# Reading an Antibody Interface on a HicA Family Toxin

A tyrosine closes a helix on this target, just before a flexible, glycine-rich, acidic loop. It offers a binder a broad aromatic face, with backbone and negative charge close by. The target is a bacterial HicA family toxin from a type II toxin-antitoxin system, and the binder is an antibody Fv, made of VH and VL. Both the structures and the effects on binding are computed, not measured: each verdict rests on how a structure prediction model scores the interface.

Target: MSQIAKLLEKLKRKPTPSDIPFSDVDRLLRAYGFVQRQPAGGSSHFTYTHPELTDFILTIARHGGKVKKGYVRKTVEAIERVRELYGGDLE

Starting design (VH, then VL): VH: QVQLVQSGAEVKKPGSSVKVSCKASGYNFTYSDINWVRQAPGQGLEWMGRILIPKSSTDYNGKFKGRVTITADKSTSTAYMELSSLRSEDTAVYYCARLRISENGFAYWGQGTLVTVSS VL: DIVMTQTPLSLPVTPGEPASISCRSSKSLLYGGSVNLLYWYLQKPGQSPQLLIYQASNRASGVPDRFSGSGSGTDFTLKISRVEAEDVGVYYCAQMYGLPRTFGGGTKVEIK

Modelled complex:
Amino acid sequence: MSQIAKLLEKLKRKPTPSDIPFSDVDRLLRAYGFVQRQPAGGSSHFTYTHPELTDFILTIARHGGKVKKGYVRKTVEAIERVRELYGGDLE
Amino acid sequence: QVQLVQSGAEVKKPGSSVKVSCKASGYNFTYSDINWVRQAPGQGLEWMGRILIPKSSTDYNGKFKGRVTITADKSTSTAYMELSSLRSEDTAVYYCARLRISENGFAYWGQGTLVTVSS
Amino acid sequence: DIVMTQTPLSLPVTPGEPASISCRSSKSLLYGGSVNLLYWYLQKPGQSPQLLIYQASNRASGVPDRFSGSGSGTDFTLKISRVEAEDVGVYYCAQMYGLPRTFGGGTKVEIK
Repeated sequence: MSQIAKLLEKLKRKPTPSDIPFSDVDRLLRAYGFVQRQPAGGSSHFTYTHPELTDFILTIARHGGKVKKGYVRKTVEAIERVRELYGGDLE
Repeated sequence: QVQLVQSGAEVKKPGSSVKVSCKASGYNFTYSDINWVRQAPGQGLEWMGRILIPKSSTDYNGKFKGRVTITADKSTSTAYMELSSLRSEDTAVYYCARLRISENGFAYWGQGTLVTVSS
Repeated sequence: DIVMTQTPLSLPVTPGEPASISCRSSKSLLYGGSVNLLYWYLQKPGQSPQLLIYQASNRASGVPDRFSGSGSGTDFTLKISRVEAEDVGVYYCAQMYGLPRTFGGGTKVEIK
């Protein structure tokens, strides 16, 4: 099982984990083809889109380098949308 | 390791159909795509279409005007491309290819299947 | 359809010399303001194509660092800093921005 697959399993656990490093969430999203769109001006909110999900926008807030459980849940939901299309095996 | 193994070469007459298979191994076939790309002798690469296997949704290059049908059999981990109403200009090597999602690029290719259309 | 135009069509090189291949698209390939959905493939004689560069500038796994990609929007370049005999073949650019997926016409790199 790859590092990315292990990370996804971790985020899918119940109850939904908190205190997940933002860098782990970002790495996971990028592994599934999401592209980050950084706003100007130092916002704590980061927007992700995917070329195959035309109307889908995911926004993740970073607090002290961490991501709260509500956003962890949203991250898993976004990845499952891609997996339902063609989210293949990760390396 | 990921492998895509295609069926053998075929010789076909004009007006007939051909069905090329692409058997996948080394990964979870259900959560993947398969694309078909052809190459006429001495020519470049031409994308024909794809299947997104989880929901069996397909996209085709309109250049083929409905002559291409792409399917997948999850139980055998095999994708198929059928090209109907064959013409001599359909003589080509036909490749299957799979996208690696993190790169969004064709990272895995089958060995190719030569289809020759002649009278 | 997004048209991909490669130049040159043929590129004879002496081993050890640099090579440069141009690819232009009829539409911008810049997705999300940050990622260019432009790809380079190498097809060596008698082989299937292999992914060389993804998203304009990233080397695929196992690709030597003498290969580099650059460009953004509609204008892209593949460079080989020192061509080796094993680099001969046909190079194709491709876009993954839209459907249908489209390839450039190819650039044949050969030893002179």

Numbering runs sequentially along each chain, so it is not a standard antibody scheme. The tyrosine is the target's Y86. In the starting model, D33, L52, P54, L99 and I101 of VH all pack against it. Nearby, VH R50 and VL R101 form salt bridges with the target's E52, and VH Y31 pairs backbone to backbone with its G88. On the other side of the site, VL Y31 packs on the target's V35, T49, H50 and P51, and hydrogen-bonds to T49 and to the backbone of H50.

Below, "the template" is the best design so far, and every mutant is compared with it.

## VL G32Q

G32 lies in CDR-L1 and only grazes the target's R37. The mutation gives it a long polar side chain.

Change: G32Q. Predicted effect on the binder's hold on the target: neither tighter nor looser. The template stays.

Q32 now packs on the target's R37 and T49, and its backbone bonds with that of Q38. Elsewhere, VH K55 loses its salt bridge with the target's E84. Gain and loss may simply offset each other.

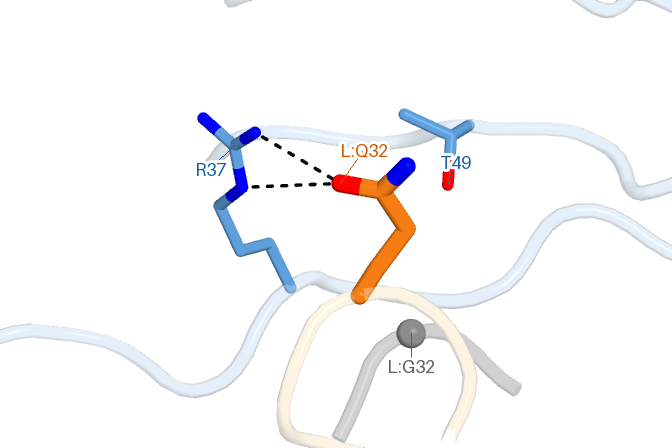
VL G32Q beside the target's R37 and T49, with the old side chain in gray, the new one in orange and target residues in blue. Only one of the repeated predictions is pictured each time, with dashes for its possible hydrogen bonds; a bond that most other predictions lack is treated as absent in the text.

## VH Y27H/Y31N/N104L

In CDR-H1, Y27 has no steady contact, while Y31 packs on the target's G88 and pairs with its backbone. In CDR-H3, N104 just brushes Y86.

If I had to sum up Y27H/Y31N/N104L in a word, it'd be better, as a prediction. This mutant becomes the template.

H27 comes near the target's D89, N31 packs on G87, and L104 packs on P51. VH R98 gains a salt bridge with D89, while VH R100 loses one with E91. A greasy leucine against a proline is a plausible help, but the three mutations arrive together and none earns the credit alone.

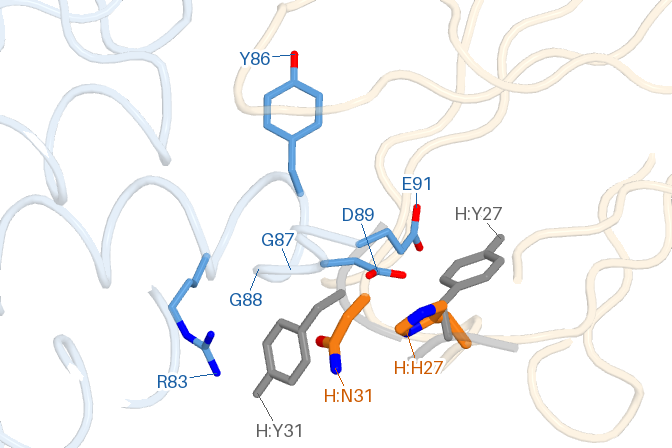
VH Y31N and Y27H near the target's R83, Y86, G87, G88, D89 and E91.

## VH R50K/L99N

R50, in CDR-H2, holds the target's E52 by a salt bridge and hydrogen-bonds to Y86. L99, in CDR-H3, packs on Y86.

Scoring R50K/L99N suggests poorer binding to the target. The template stays.

K50 keeps the salt bridge with E52 but loses the bond to Y86, and N99 hardly meets Y86 at all. Two mutations are in play, so the cause is open. One suspect is the swap of a greasy side chain for a polar one against an aromatic ring.

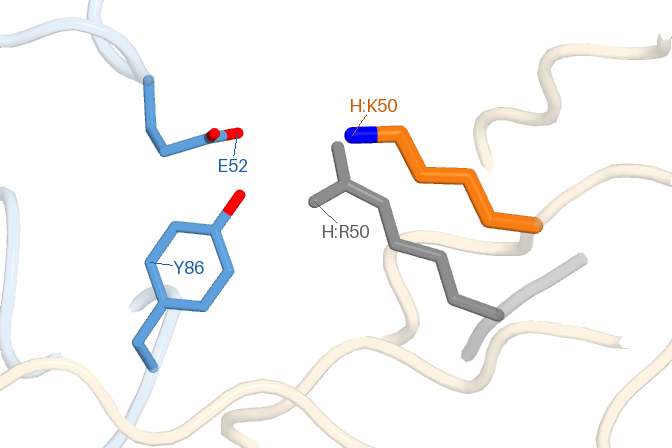
VH R50K with the target's E52 and Y86.

## VH R50K

Here is the lysine again, on the same template, with L99 left in place. R50 starts from the same two contacts, E52 and Y86.

Predicted affinity class for R50K: improved. It becomes the template.

K50 again keeps its salt bridge with E52 and gives up the bond to Y86. Meanwhile VH N31 now hydrogen-bonds to the backbone of the target's E84, and VH S32 pairs backbone to backbone with L85. The positive charge that E52 needs is preserved, which probably makes the swap tolerable; why it is an improvement is less clear. Set beside the previous mutant, this result points to L99N as the harmful partner.

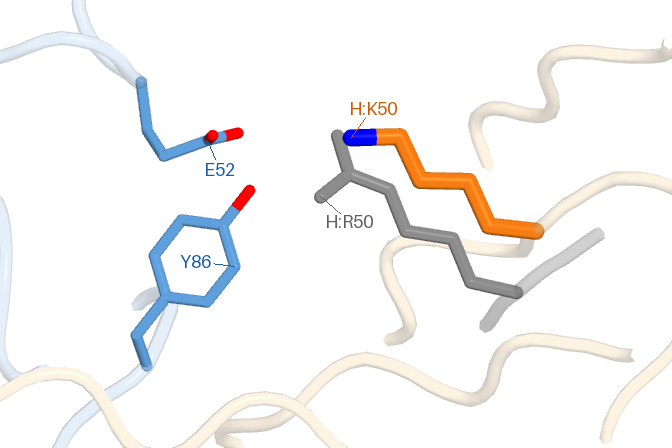
VH R50K, made alone, with the target's E52 and Y86.

## VH N31Y/R98K/L99S

N31 bonds to the backbone of the target's E84 and, through its own backbone, to G88. R98 forms a salt bridge with D89, and L99 packs on Y86.

Change: N31Y/R98K/L99S. Predicted effect on the binder's hold on the target: much looser. The template stays.

Y31 packs on the target's R83 and keeps backbone bonding, now with G87 and G88. K98 drops its salt bridge, and S99 only skims Y86 and D89. The likeliest reason, though not isolated, is the lost greasy contact at 99, in line with L99N.

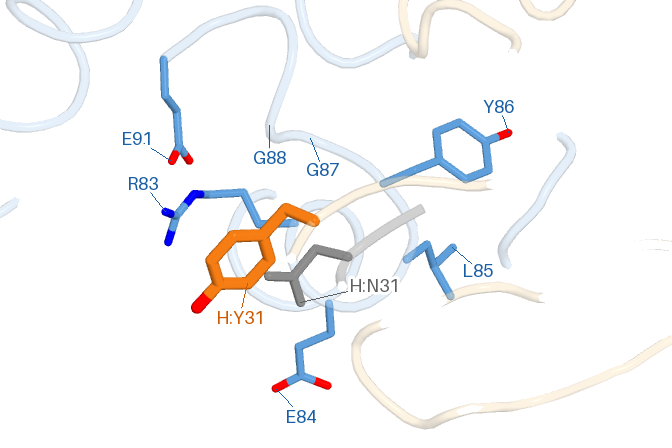
VH N31Y near the target's R83, E84, L85, Y86, G87, G88 and E91.

## VL Y31N/G32W

Y31 is the CDR-L1 tyrosine that packs on V35, T49, H50 and P51 and hydrogen-bonds to T49 and the backbone of H50. Its neighbor G32 still only grazes R37.

If I had to sum up Y31N/G32W in a word, it'd be worse, and by a wide margin in the prediction. The template stays.

The model finds no placement it trusts for this mutant, so there are no new contacts to interpret. Asparagine lacks tyrosine's aromatic ring, and tryptophan is far bulkier than glycine; either could be at fault.

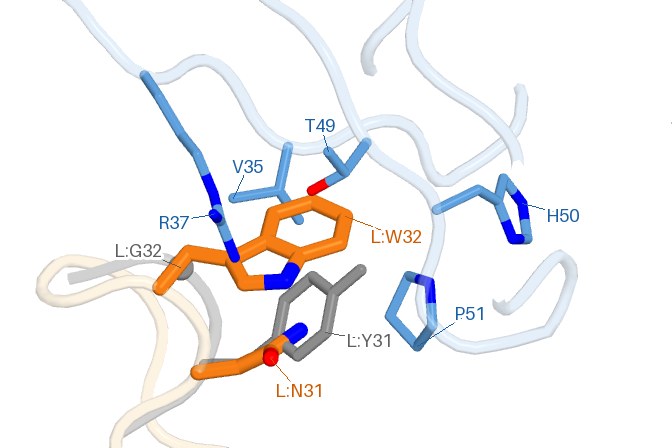
VL G32W and Y31N laid onto the earlier design's pose, with the target's V35, R37, T49, H50 and P51.

## VH Y108R / VL G32D

VH Y108, in CDR-H3, packs on the target's D89. VL G32 is glycine again in the template, close to R37.

Scoring Y108R with G32D suggests unchanged binding to the target. The template stays.

D32 gains a salt bridge with the target's R37 and a hydrogen bond to T49. R108 finds no steady contact, despite the acidic D89 nearby. The new charge pair in VL may be paying for the contact lost in VH.

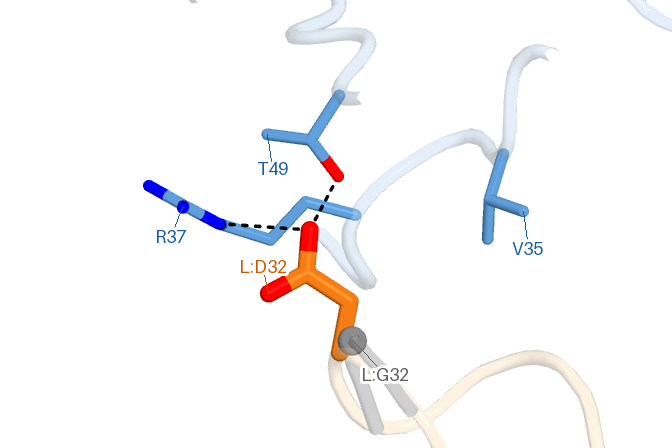
VL G32D with the target's V35, R37 and T49.

## VH N31A/L104Y

N31 touches E84 through its side chain and G88 through its backbone. L104 packs on the target's G33 and P51.

Predicted affinity class for N31A/L104Y: improved. It becomes the template.

A31 gives up E84 but keeps the backbone bond with G88. Y104 packs on P51 and E52 and hydrogen-bonds to E52. VH N28 also picks up a backbone bond with G88 and a side-chain bond to E91. Tyrosine offers both a ring for the proline and a polar group for the glutamate, a likely advantage, though the pair was not separated.

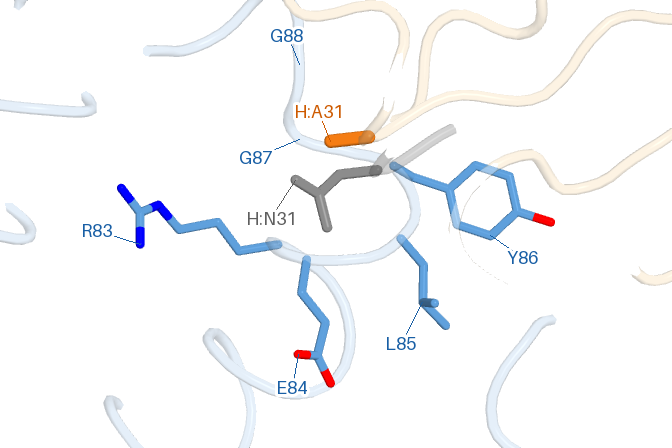
VH N31A near the target's R83, E84, L85, Y86, G87 and G88.

## VH S32Q

S32, in CDR-H1, pairs backbone to backbone with the target's L85.

Change: S32Q. Predicted effect on the binder's hold on the target: looser. The template stays.

Q32 packs on Y86 and G87 instead, and the whole binder shifts. VH H27 leaves D89, and N28 loses its contacts with G88. The longer side chain probably doesn't fit this tight spot without displacing its neighbors.

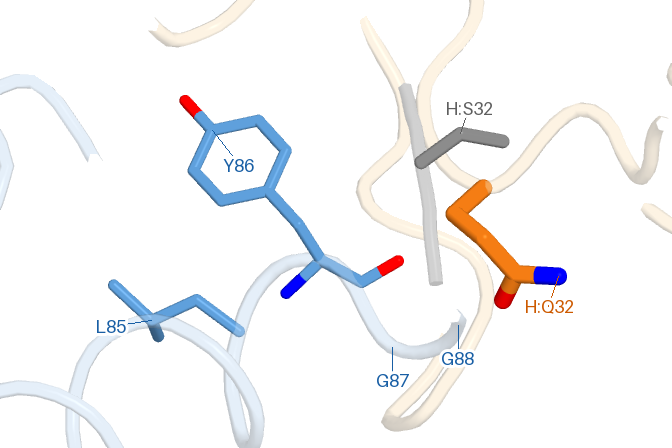
VH S32Q with the target's L85, Y86, G87 and G88.

## VL L37R

L37, in CDR-L1, sits at the edge of the target's P51 with only a light touch.

If I had to sum up L37R in a word, it'd be worse, and the predicted drop is large. The template stays.

R37 of VL lightly meets the target's G33, V35 and P51. Farther off, VH N28 loses its bond to E91. A likely reason is that the new charge lands beside nonpolar residues with no acidic partner.

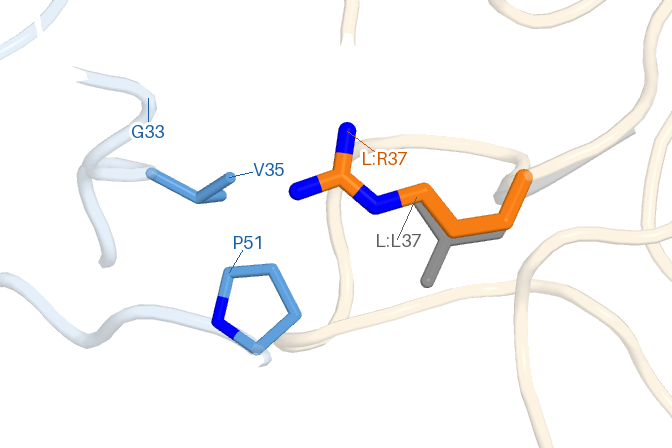
VL L37R with the target's G33, V35 and P51.

## VL Y31L

This mutation tests the CDR-L1 tyrosine alone. Y31 still packs on V35, T49, H50 and P51, with its two hydrogen bonds in place.

Scoring Y31L suggests far poorer binding to the target. The template stays.

L31 packs only on P51, and both hydrogen bonds vanish. In VH, H27 and N28 also let go of D89 and G88. Leucine is greasy enough for the proline but has no polar group for T49 or H50, which probably explains much of the loss.

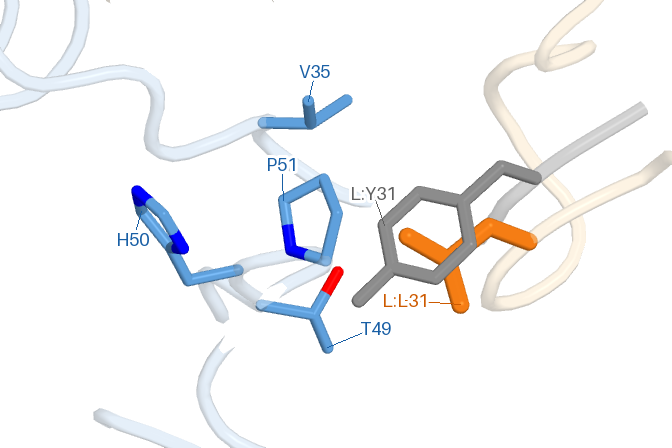
VL Y31L with the target's V35, T49, H50 and P51.

## VH N28P/L52S/S102F

N28 bonds to G88 through its backbone and to E91 through its side chain. L52 packs on L85 and Y86, and S102 packs on the target's A31.

Predicted affinity class for N28P/L52S/S102F: severely compromised. The template stays.

The modelled complex is too uncertain to yield contacts. L52S removes greasy bulk facing L85 and Y86, one plausible cause among three that cannot be separated.

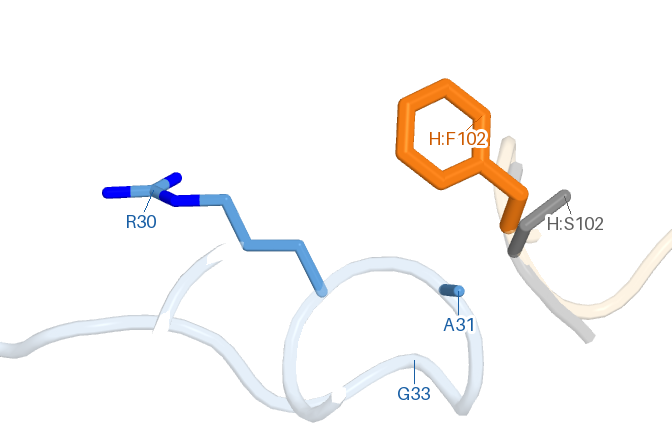
VH S102F near the target's R30, A31 and G33.

## VH H27T / VL Y31T

VH H27 packs on the target's D89. VL Y31 holds its usual place over V35, T49, H50 and P51.

Change: H27T with Y31T. Predicted effect on the binder's hold on the target: much looser. The template stays.

Again no reliable placement emerges. Threonine keeps a hydroxyl at VL 31 but loses the aromatic ring, a likely cause given Y31L, although H27T is present too.

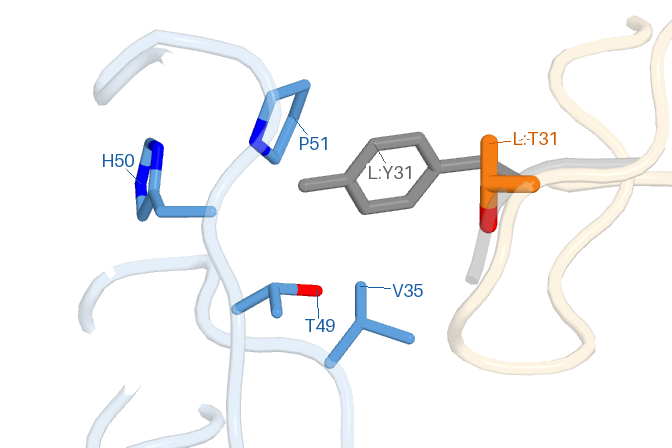
VL Y31T laid onto the earlier design's pose, with the target's V35, T49, H50 and P51.

## VH L99E/Y108F

L99 packs on Y86, and Y108 hydrogen-bonds to D89.

If I had to sum up L99E/Y108F in a word, it'd be worse, with a large predicted loss. The template stays.

The model does not commit to a pose here either. A charged glutamate replacing leucine against Y86 is the likelier culprit, since Y108R came out neutral in an earlier template, but the two mutations are not isolated.

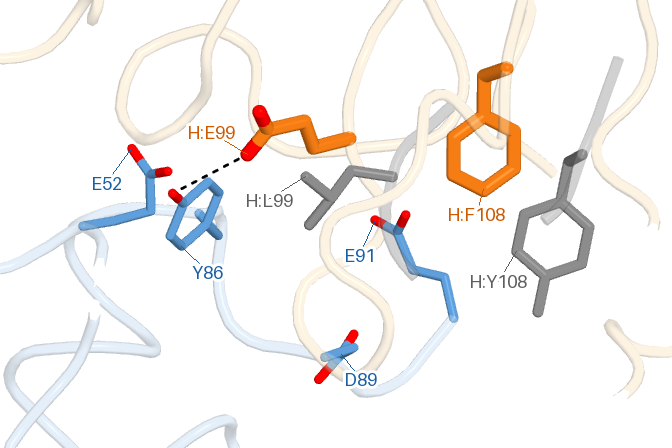
VH L99E and Y108F with the target's E52, Y86, D89 and E91.

## VL S34T/L37V/R101Y

S34 hydrogen-bonds to the backbone of the target's Q36, L37 grazes P51, and R101, in CDR-L3, forms a salt bridge with E52.

Scoring S34T/L37V/R101Y suggests far poorer binding to the target. The template stays.

T34 keeps the bond to Q36 and adds packing on R37 and Q38. V37 has no steady contact, and Y101 replaces the salt bridge with a hydrogen bond to E52. The binder shifts, and VH N28 loses G88. Losing the positive charge opposite E52 may matter most, but the trio hides which mutation does the damage.

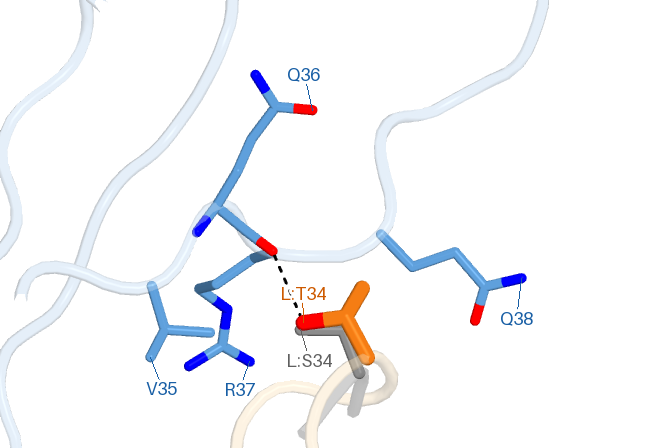
VL S34T with the target's V35, Q36, R37 and Q38.

## VH N28Q/S102R

N28 pairs with G88 by backbone and reaches E91 by side chain. S102 packs on A31.

Predicted affinity class for N28Q/S102R: unaltered. The template stays.

Q28 keeps the backbone bond with G88 but loses E91, and R102 still packs on A31. VH R98 loses its salt bridge with D89, while I101 gains packing on L90. The contacts don't fully explain why these losses cost nothing.

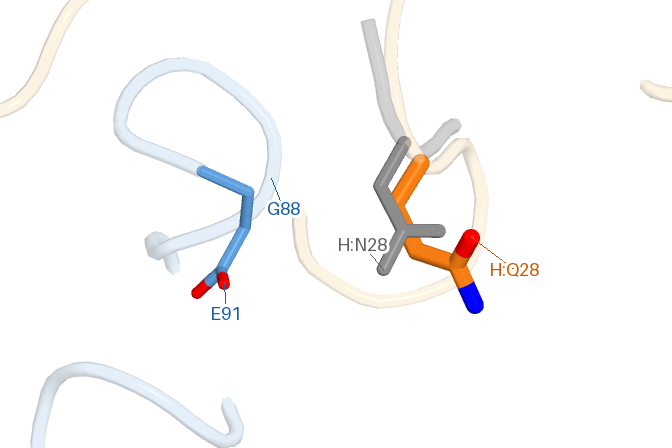
VH N28Q with the target's G88 and E91.

## The final design

The best design is therefore the N31A/L104Y mutant. Relative to the start, it carries VH Y27H, Y31A, R50K and N104Y, with VL unchanged, and its predicted binding is far better.

Final design (VH, then VL): VH: QVQLVQSGAEVKKPGSSVKVSCKASGHNFTASDINWVRQAPGQGLEWMGKILIPKSSTDYNGKFKGRVTITADKSTSTAYMELSSLRSEDTAVYYCARLRISEYGFAYWGQGTLVTVSS VL: DIVMTQTPLSLPVTPGEPASISCRSSKSLLYGGSVNLLYWYLQKPGQSPQLLIYQASNRASGVPDRFSGSGSGTDFTLKISRVEAEDVGVYYCAQMYGLPRTFGGGTKVEIK

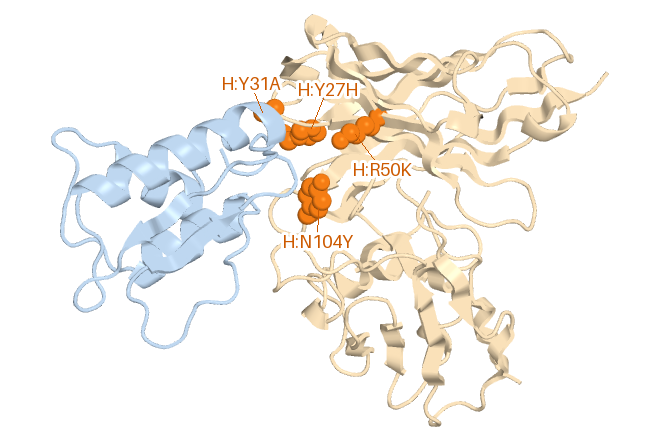
The whole final complex, with the target in pale blue, the binder in pale orange and the side chains that differ from the start as orange spheres.

## What this target wants from a binder

The clearest lesson concerns VL 31. The predictions favor a tyrosine there, over the target's V35, T49, H50 and P51: leucine alone fails badly, and asparagine and threonine fail in company. Next to it, VL 32 tolerates glycine, glutamine or aspartate, the last seen only in a pair. VL 37 should not carry a positive charge.

Around Y86, the predictions favor a greasy side chain at VH 99. Every polar replacement there comes with a loss, though always alongside other mutations. VH 32 is best kept small, and VH 31 seems to need little more than its backbone near G88, since alanine appears in the best design.

For E52, the predictions favor keeping VL R101, with some doubt, and tyrosine at VH 104, which also covers P51. Lysine at VH 50 is preferred to arginine, although it shows no firm contact in the final model. By the acidic D89, VH R98 looks useful but not proven essential. In short, the predictions favor an aromatic anchor in VL, greasy packing on Y86 and positive charge near E52, and they warn against bulk or charge where the fit is close.